Researcher: The target is a DUF5615 domain-containing protein from Cyanophyceae.

Target sequence: MLLDEDSQAKYLVNLLQATGHDVVTANAVDLMNRPDSVVLDFARRNERVLLTRNCNDFQELHHSNPVHSGILAVYQGSDASKNMNYQEIVKAIVNLEATEYALKNQFVILNQWNY

Starting minibinder: NKIIKKIIKTIKKIKKSKSPKKKIKLFKKILKLLKKLKKQLKKKKKKKAKLEIKALKNQIKFLEELANSSFSKEMKMFVESALGFVKHIAKKLA

Folding the sequences together gives this model.
Amino acid sequence: MLLDEDSQAKYLVNLLQATGHDVVTANAVDLMNRPDSVVLDFARRNERVLLTRNCNDFQELHHSNPVHSGILAVYQGSDASKNMNYQEIVKAIVNLEATEYALKNQFVILNQWNY
Amino acid sequence: NKIIKKIIKTIKKIKKSKSPKKKIKLFKKILKLLKKLKKQLKKKKKKKAKLEIKALKNQIKFLEELANSSFSKEMKMFVESALGFVKHIAKKLA
Repeated sequence: MLLDEDSQAKYLVNLLQATGHDVVTANAVDLMNRPDSVVLDFARRNERVLLTRNCNDFQELHHSNPVHSGILAVYQGSDASKNMNYQEIVKAIVNLEATEYALKNQFVILNQWNY
Repeated sequence: NKIIKKIIKTIKKIKKSKSPKKKIKLFKKILKLLKKLKKQLKKKKKKKAKLEIKALKNQIKFLEELANSSFSKEMKMFVESALGFVKHIAKKLA
């Protein structure tokens, strides 16, 4: 799993690693301050699912070229009380994985999986 | 599956529509069709699709909350994400 620069908080990385995920951060692979297209191309080449908080830009990239290992997008709206915290993001990923939904070529809004 | 085909057609109409009022109406139609699909899955394949039914229930709840608030420009994004999973259900239960 690749975490973009806006999704790589140390606490979230630790929670994902504790659930058995292989986590790579944008910082660790020199992707800080790079265009979103470069970040997604790295995820493509390395066959990693991308976790992002930048829903609009990555959805546009997905529409432009839908071939990738999966994009997990965290939506953050104007009502902060409805946004997912780090523990809820991990819960959504666990729920998603439990359904065995093949993430290849999919753009997934994780908020729909927070149950 | 006839319900899934209707959902796909309705999403295409949302993409073509220029009217926010028509988009809201079509979105509510998608919610009704998703509820119909959940009922069908419970009747026919409940044991085989238990996790998918639970996920679909939550997706319906999330989309209902969007429909009850002011219509957001992100509604298209959420519907398209839900369509990916609906197609997965169709393949698994074909």

Modeller: All structures and binding outcomes here are computed predictions, with nothing measured experimentally.

Researcher: The first round mutates the binder with N58Q. N58 hydrogen-bonds to the backbone of target Q112 and rests against Y115. What happens?

Modeller: Predicted binding is about the same, so the starting design remains the running best. Glutamine touches target Q112, W113, N114 and Y115 and bonds to the N114 backbone, apparently an even trade.

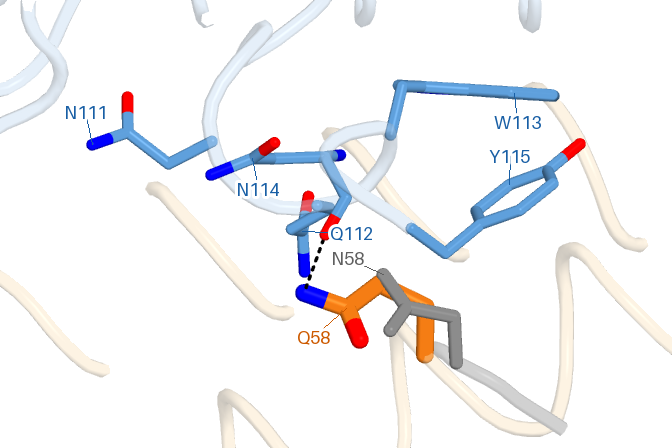
N58Q beside target N111 to Y115, with the old side chain gray, the new one orange and target residues blue. These views use one predicted model apiece and draw its polar contacts as dashes; the text counts only contacts that most of the models share.

Researcher: And F78R? Binder F78 lies against target Y75 and I109, with its backbone bonded to Q112.

Modeller: Predicted binding is weaker. Arginine keeps I109 and the bond but leaves Y75, and binder S81 loses its bond to target F107. Whether either loss matters is unclear.

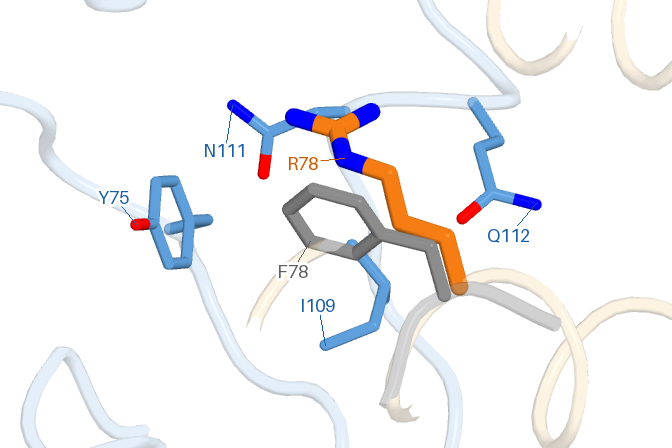
F78R near target Y75, I109 and Q112.

Researcher: What about E80N, G84W and F85W together? Binder E80 hydrogen-bonds to target Q59 and H63. The backbones of binder G84 and F85 bond to target Y101, and F85 nestles against target T99, Y101 and W113.

Modeller: They are predicted to destabilize the complex greatly. No reliable arrangement emerges. The tryptophans may crowd target Y101, though no single mutation can be blamed.

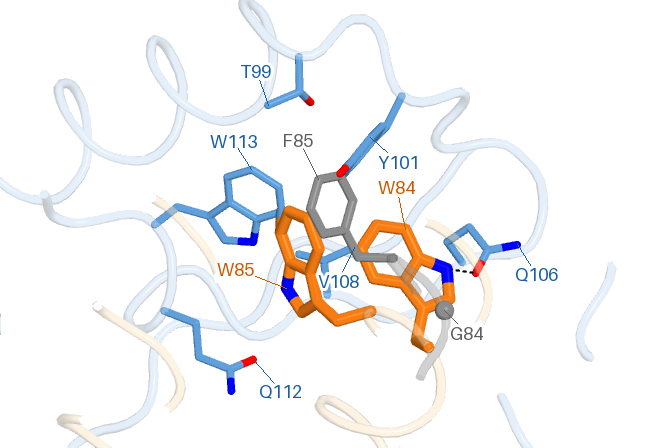
G84W and F85W near target T99, Y101 and W113.

Researcher: Next come K54Y, N58T and F85Y. Binder K54 and N58 touch target Y115, while binder F85 meets target T99, Y101 and W113.

Modeller: Predicted binding is much weaker. Those contacts survive, but threonine lacks the bond to target Q112. That loss or the added hydroxyl at binder position 85 might contribute.

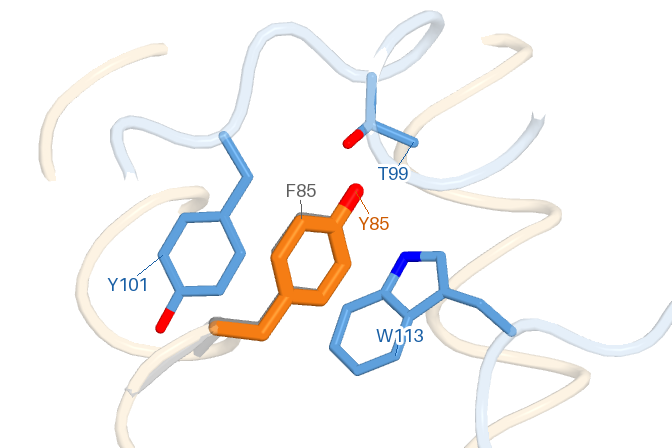
F85Y beside target T99, Y101 and W113.

Researcher: How does F78Y fare, adding a hydroxyl to the ring against target Y75 and I109?

Modeller: Predicted binding is essentially unchanged. Tyrosine keeps target I109 and exchanges Y75 for N111 and Q112, suggesting that the ring's contact with Y75 is dispensable.

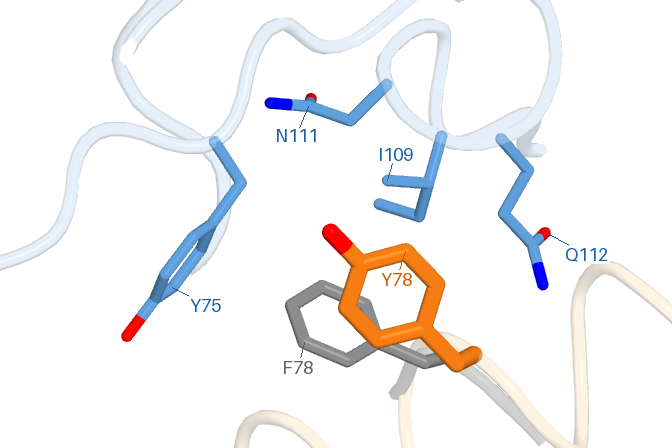
F78Y near target Y75, I109, N111 and Q112.

Researcher: What of K54W, S81H and F85W? Besides the residues facing target Y115 and Y101, this changes binder S81, which hydrogen-bonds to target Q112 and the F107 and I109 backbones.

Modeller: This design is predicted to bind far more weakly, and its placement is uncertain. Histidine may not fit where serine approaches the target strand, but the tryptophans could also be responsible.

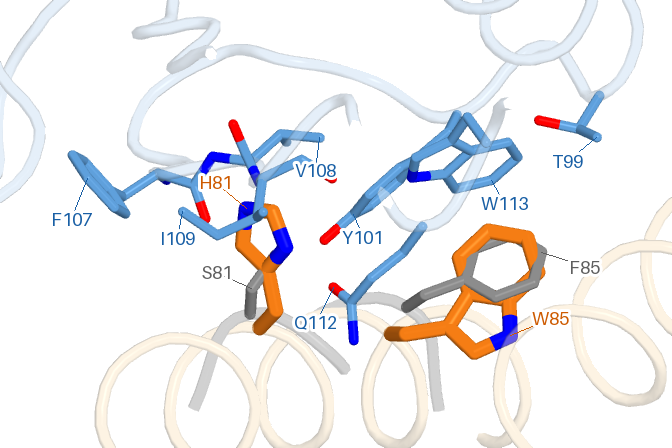
S81H and F85W laid onto the earlier pose, near target Y101, F107, I109 and Q112.

Researcher: And F62Q, A82T and F85E? Binder F62 leans on target N111 and Q112, binder A82 grazes Q112, and binder F85 meets target Y101 and W113.

Modeller: Predicted binding is far weaker, with no dependable structure to inspect. Replacing aromatic rings with polar groups plausibly removes useful packing.

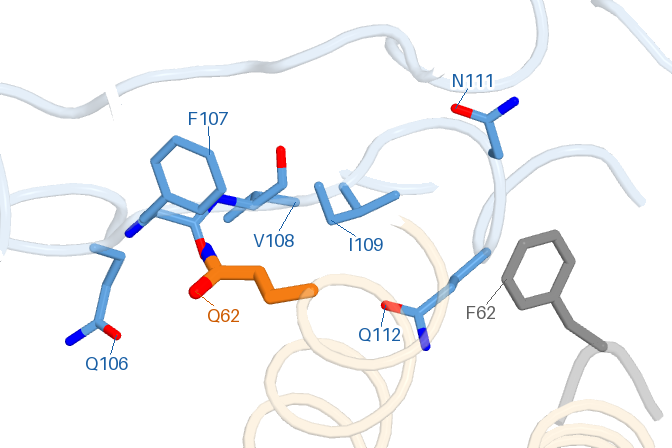
F62Q laid onto the earlier pose, near target I109, N111 and Q112.

Researcher: E80K reverses the charge of the residue bonded to target Q59 and H63. What follows?

Modeller: Predicted binding holds steady. Lysine only brushes target Q59, so those hydrogen bonds seem to add little, perhaps because water can replace them.

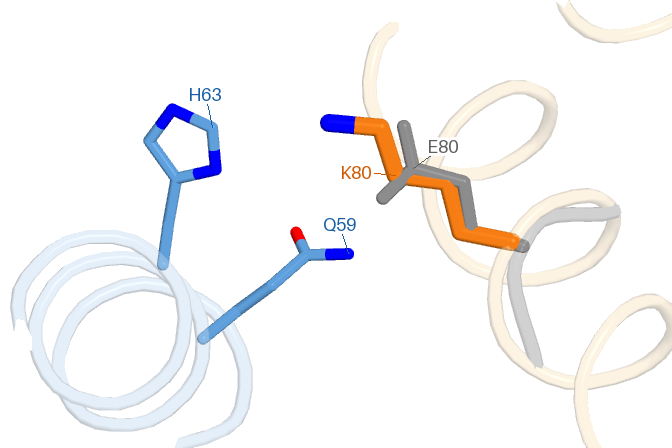
E80K beside target Q59 and H63.

Researcher: What does A55Y do? Binder A55 sits against target W113 and Y115.

Modeller: It is predicted to destabilize the complex. Tyrosine touches target Q112 and W113 but loses Y115, suggesting that a small side chain fits these rings better.

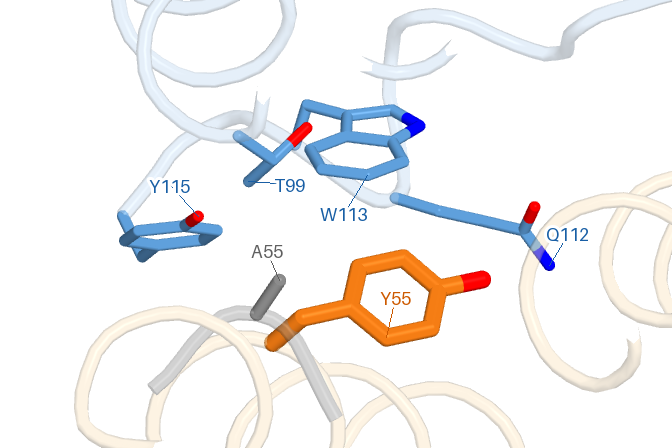
A55Y near target Q112, W113 and Y115.

Researcher: What about N58L, S81A and A82K? Binder N58 bonds to the target Q112 backbone, binder S81 bonds to target F107, I109 and Q112, and binder A82 grazes Q112.

Modeller: Predicted binding is much weaker, and no trustworthy placement emerges. Leucine and alanine side chains cannot form hydrogen bonds, so lost bonds could explain it, as could crowding by lysine.

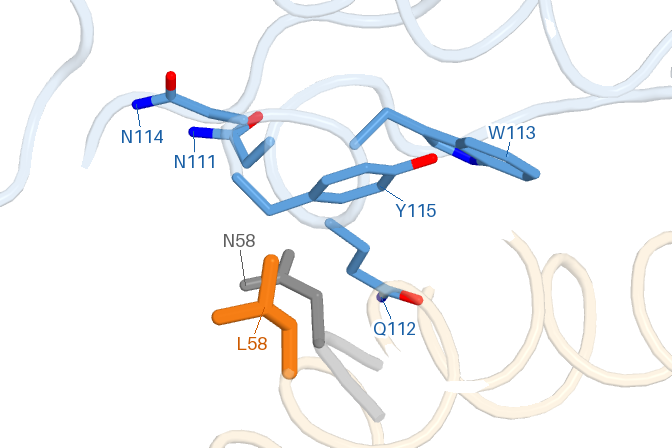
N58L near target Q112, N114 and Y115.

Researcher: And F78K, replacing the ring against target Y75 and I109?

Modeller: Predicted binding is about level. Lysine touches target I109 and Q112 much as arginine does, so the contacts don't explain their different outcomes.

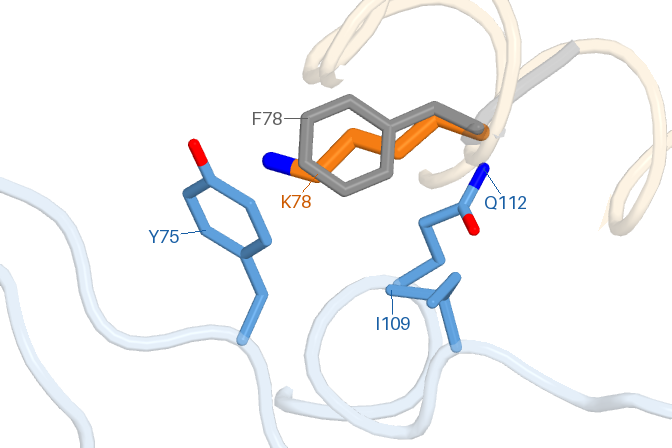
F78K near target Y75, I109 and Q112.

Researcher: Then L51M, A55V and E80K? The old residues contact target A98, the W113 and Y115 rings, and Q59 and H63, respectively.

Modeller: The variant is predicted to bind more weakly, leaving the starting design as the running best. Methionine moves to target T99, valine keeps both rings, and lysine bonds to target H63. Since E80K alone is neutral, the other mutations are likelier causes.

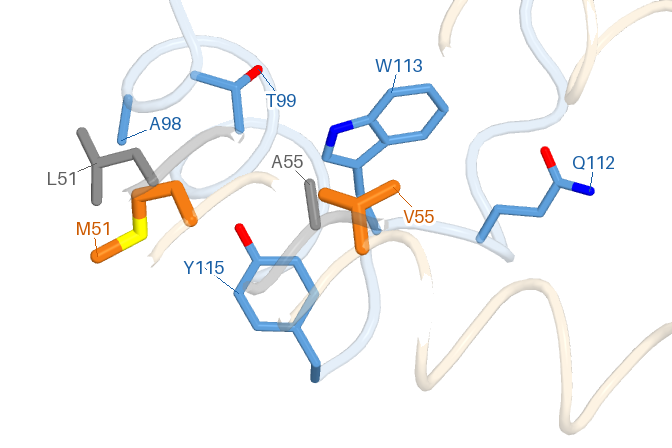
A55V and L51M near target A98, T99, W113 and Y115.

Researcher: How about L51K, A82S and H88F? The leucine touches target A98, the alanine skims Q112, and the histidine rests on Y101.

Modeller: Predicted binding is stronger, and this becomes the running best. Lysine keeps target A98, serine hydrogen-bonds to Q112, and phenylalanine covers E100 and Y101. The new bond and broader packing may both help, but neither is isolated.

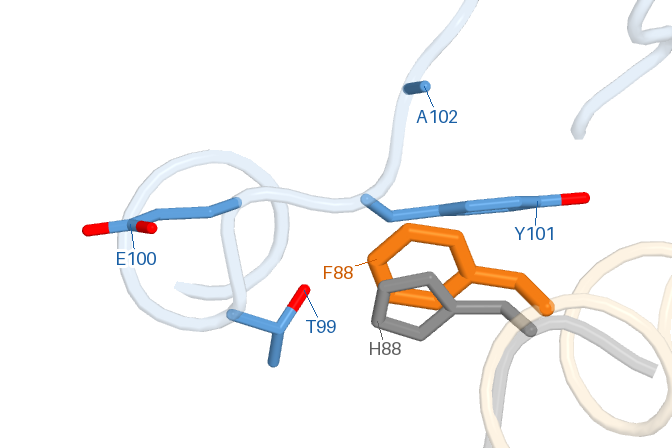
H88F beside target E100, Y101 and A102.

Researcher: The next round makes F78A in that design, where the ring contacts target Y75, I109 and Q112.

Modeller: It is predicted to stabilize the complex and is carried forward. Alanine hardly reaches target I109 and Q112, but binder F62 now meets I109, and binder M77 exchanges target Y75 for N56. Removing bulk may let neighbouring residues settle closer.

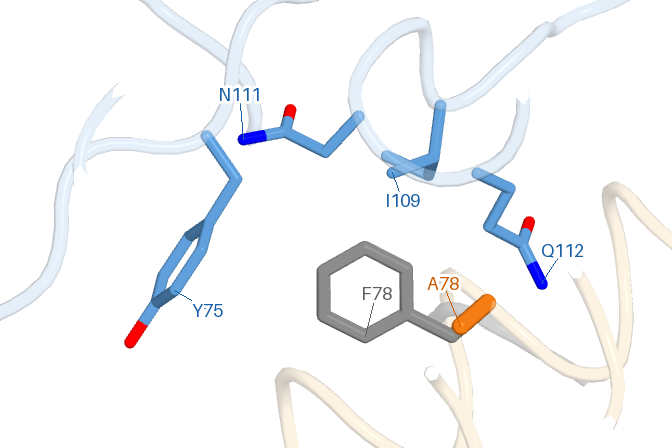
F78A near target Y75, I109 and Q112.

Researcher: What do K54P, S69D and F71E do to the running best? Binder K54 touches target Y115, while the other two make no lasting contact.

Modeller: They are predicted to destabilize the complex severely. Proline still touches Y115, but binder K51 loses target A98 and binder F85 loses target T99. Proline may distort its helix, though the added negative charges could also matter.

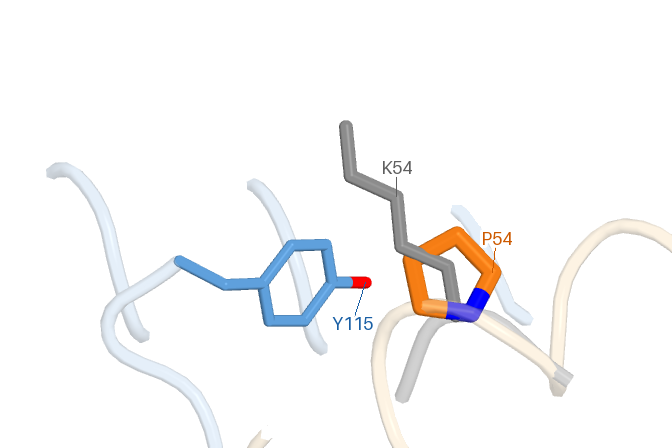
K54P beside target Y115.

Researcher: And A78S, F85L and F88L? The alanine skims target I109 and Q112, while the rings cover target T99 to A102 and W113.

Modeller: Predicted binding is far weaker. The binder shifts, and none of the new residues holds a steady contact, possibly because leucines cannot replace the flat aromatic surfaces.

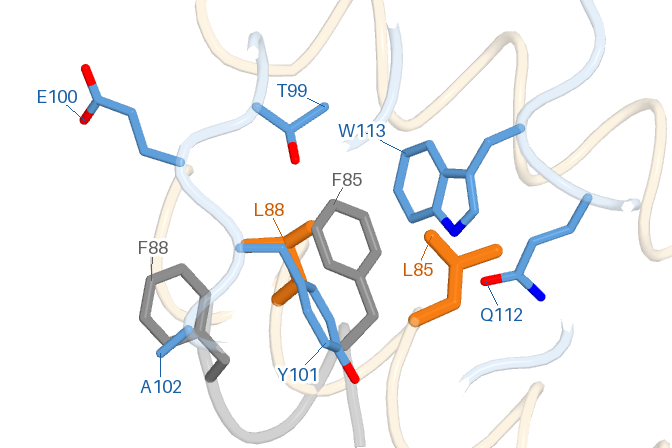
F85L and F88L near target T99, Y101 and W113.

Researcher: What about E74I? Binder E74 rests against target Y75.

Modeller: The design is predicted to bind much more weakly. Isoleucine keeps Y75, but binder K51, A55 and E80 lose links to target A98, W113 and Q59. The local contacts don't explain so large a change.

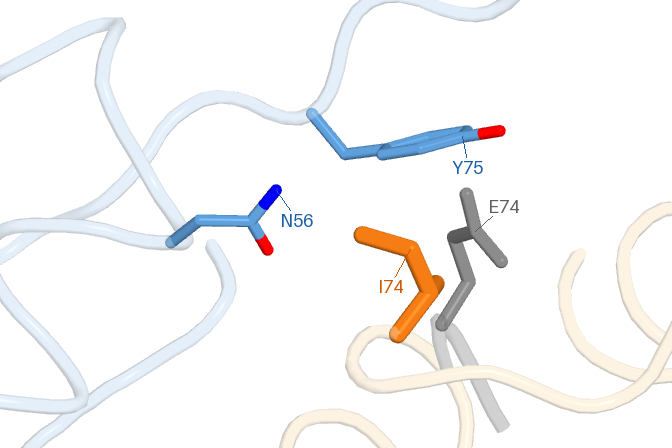
E74I near target N56 and Y75.

Researcher: Which design is best overall?

Modeller: The one carrying L51K, F78A, A82S and H88F, predicted to bind far more tightly than the start: NKIIKKIIKTIKKIKKSKSPKKKIKLFKKILKLLKKLKKQLKKKKKKKAKKEIKALKNQIKFLEELANSSFSKEMKMAVESSLGFVKFIAKKLA

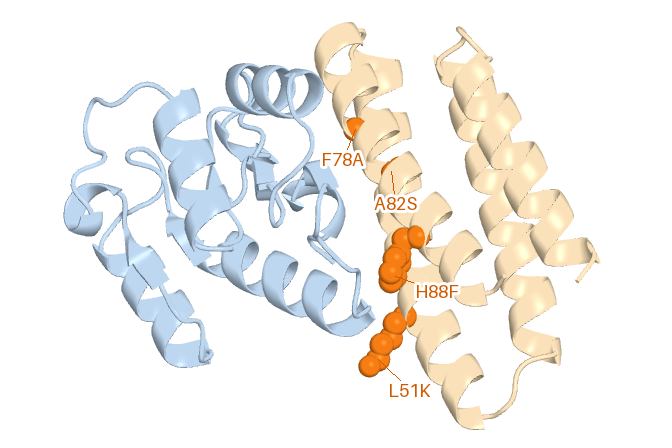
The final complex, with the target pale blue, the binder pale orange and mutated side chains as orange spheres.

Researcher: What does this target want from a binder?

Modeller: The predictions favor phenylalanines at binder 85 and 88 around target Y101, serines at binder 81 and 82 bonding to target Q112, and binder F62 against target I109, though these preferences rest on combined mutations. Single mutations favor alanine at binder 55 and 78 and glutamate over isoleucine at 74, while 58 accepts either amide and 80 either charge. The predictions argue against tyrosine at 55 and arginine at 78 and, less certainly, against proline at 54, bulk at 81, 82 or 84, and replacing F85.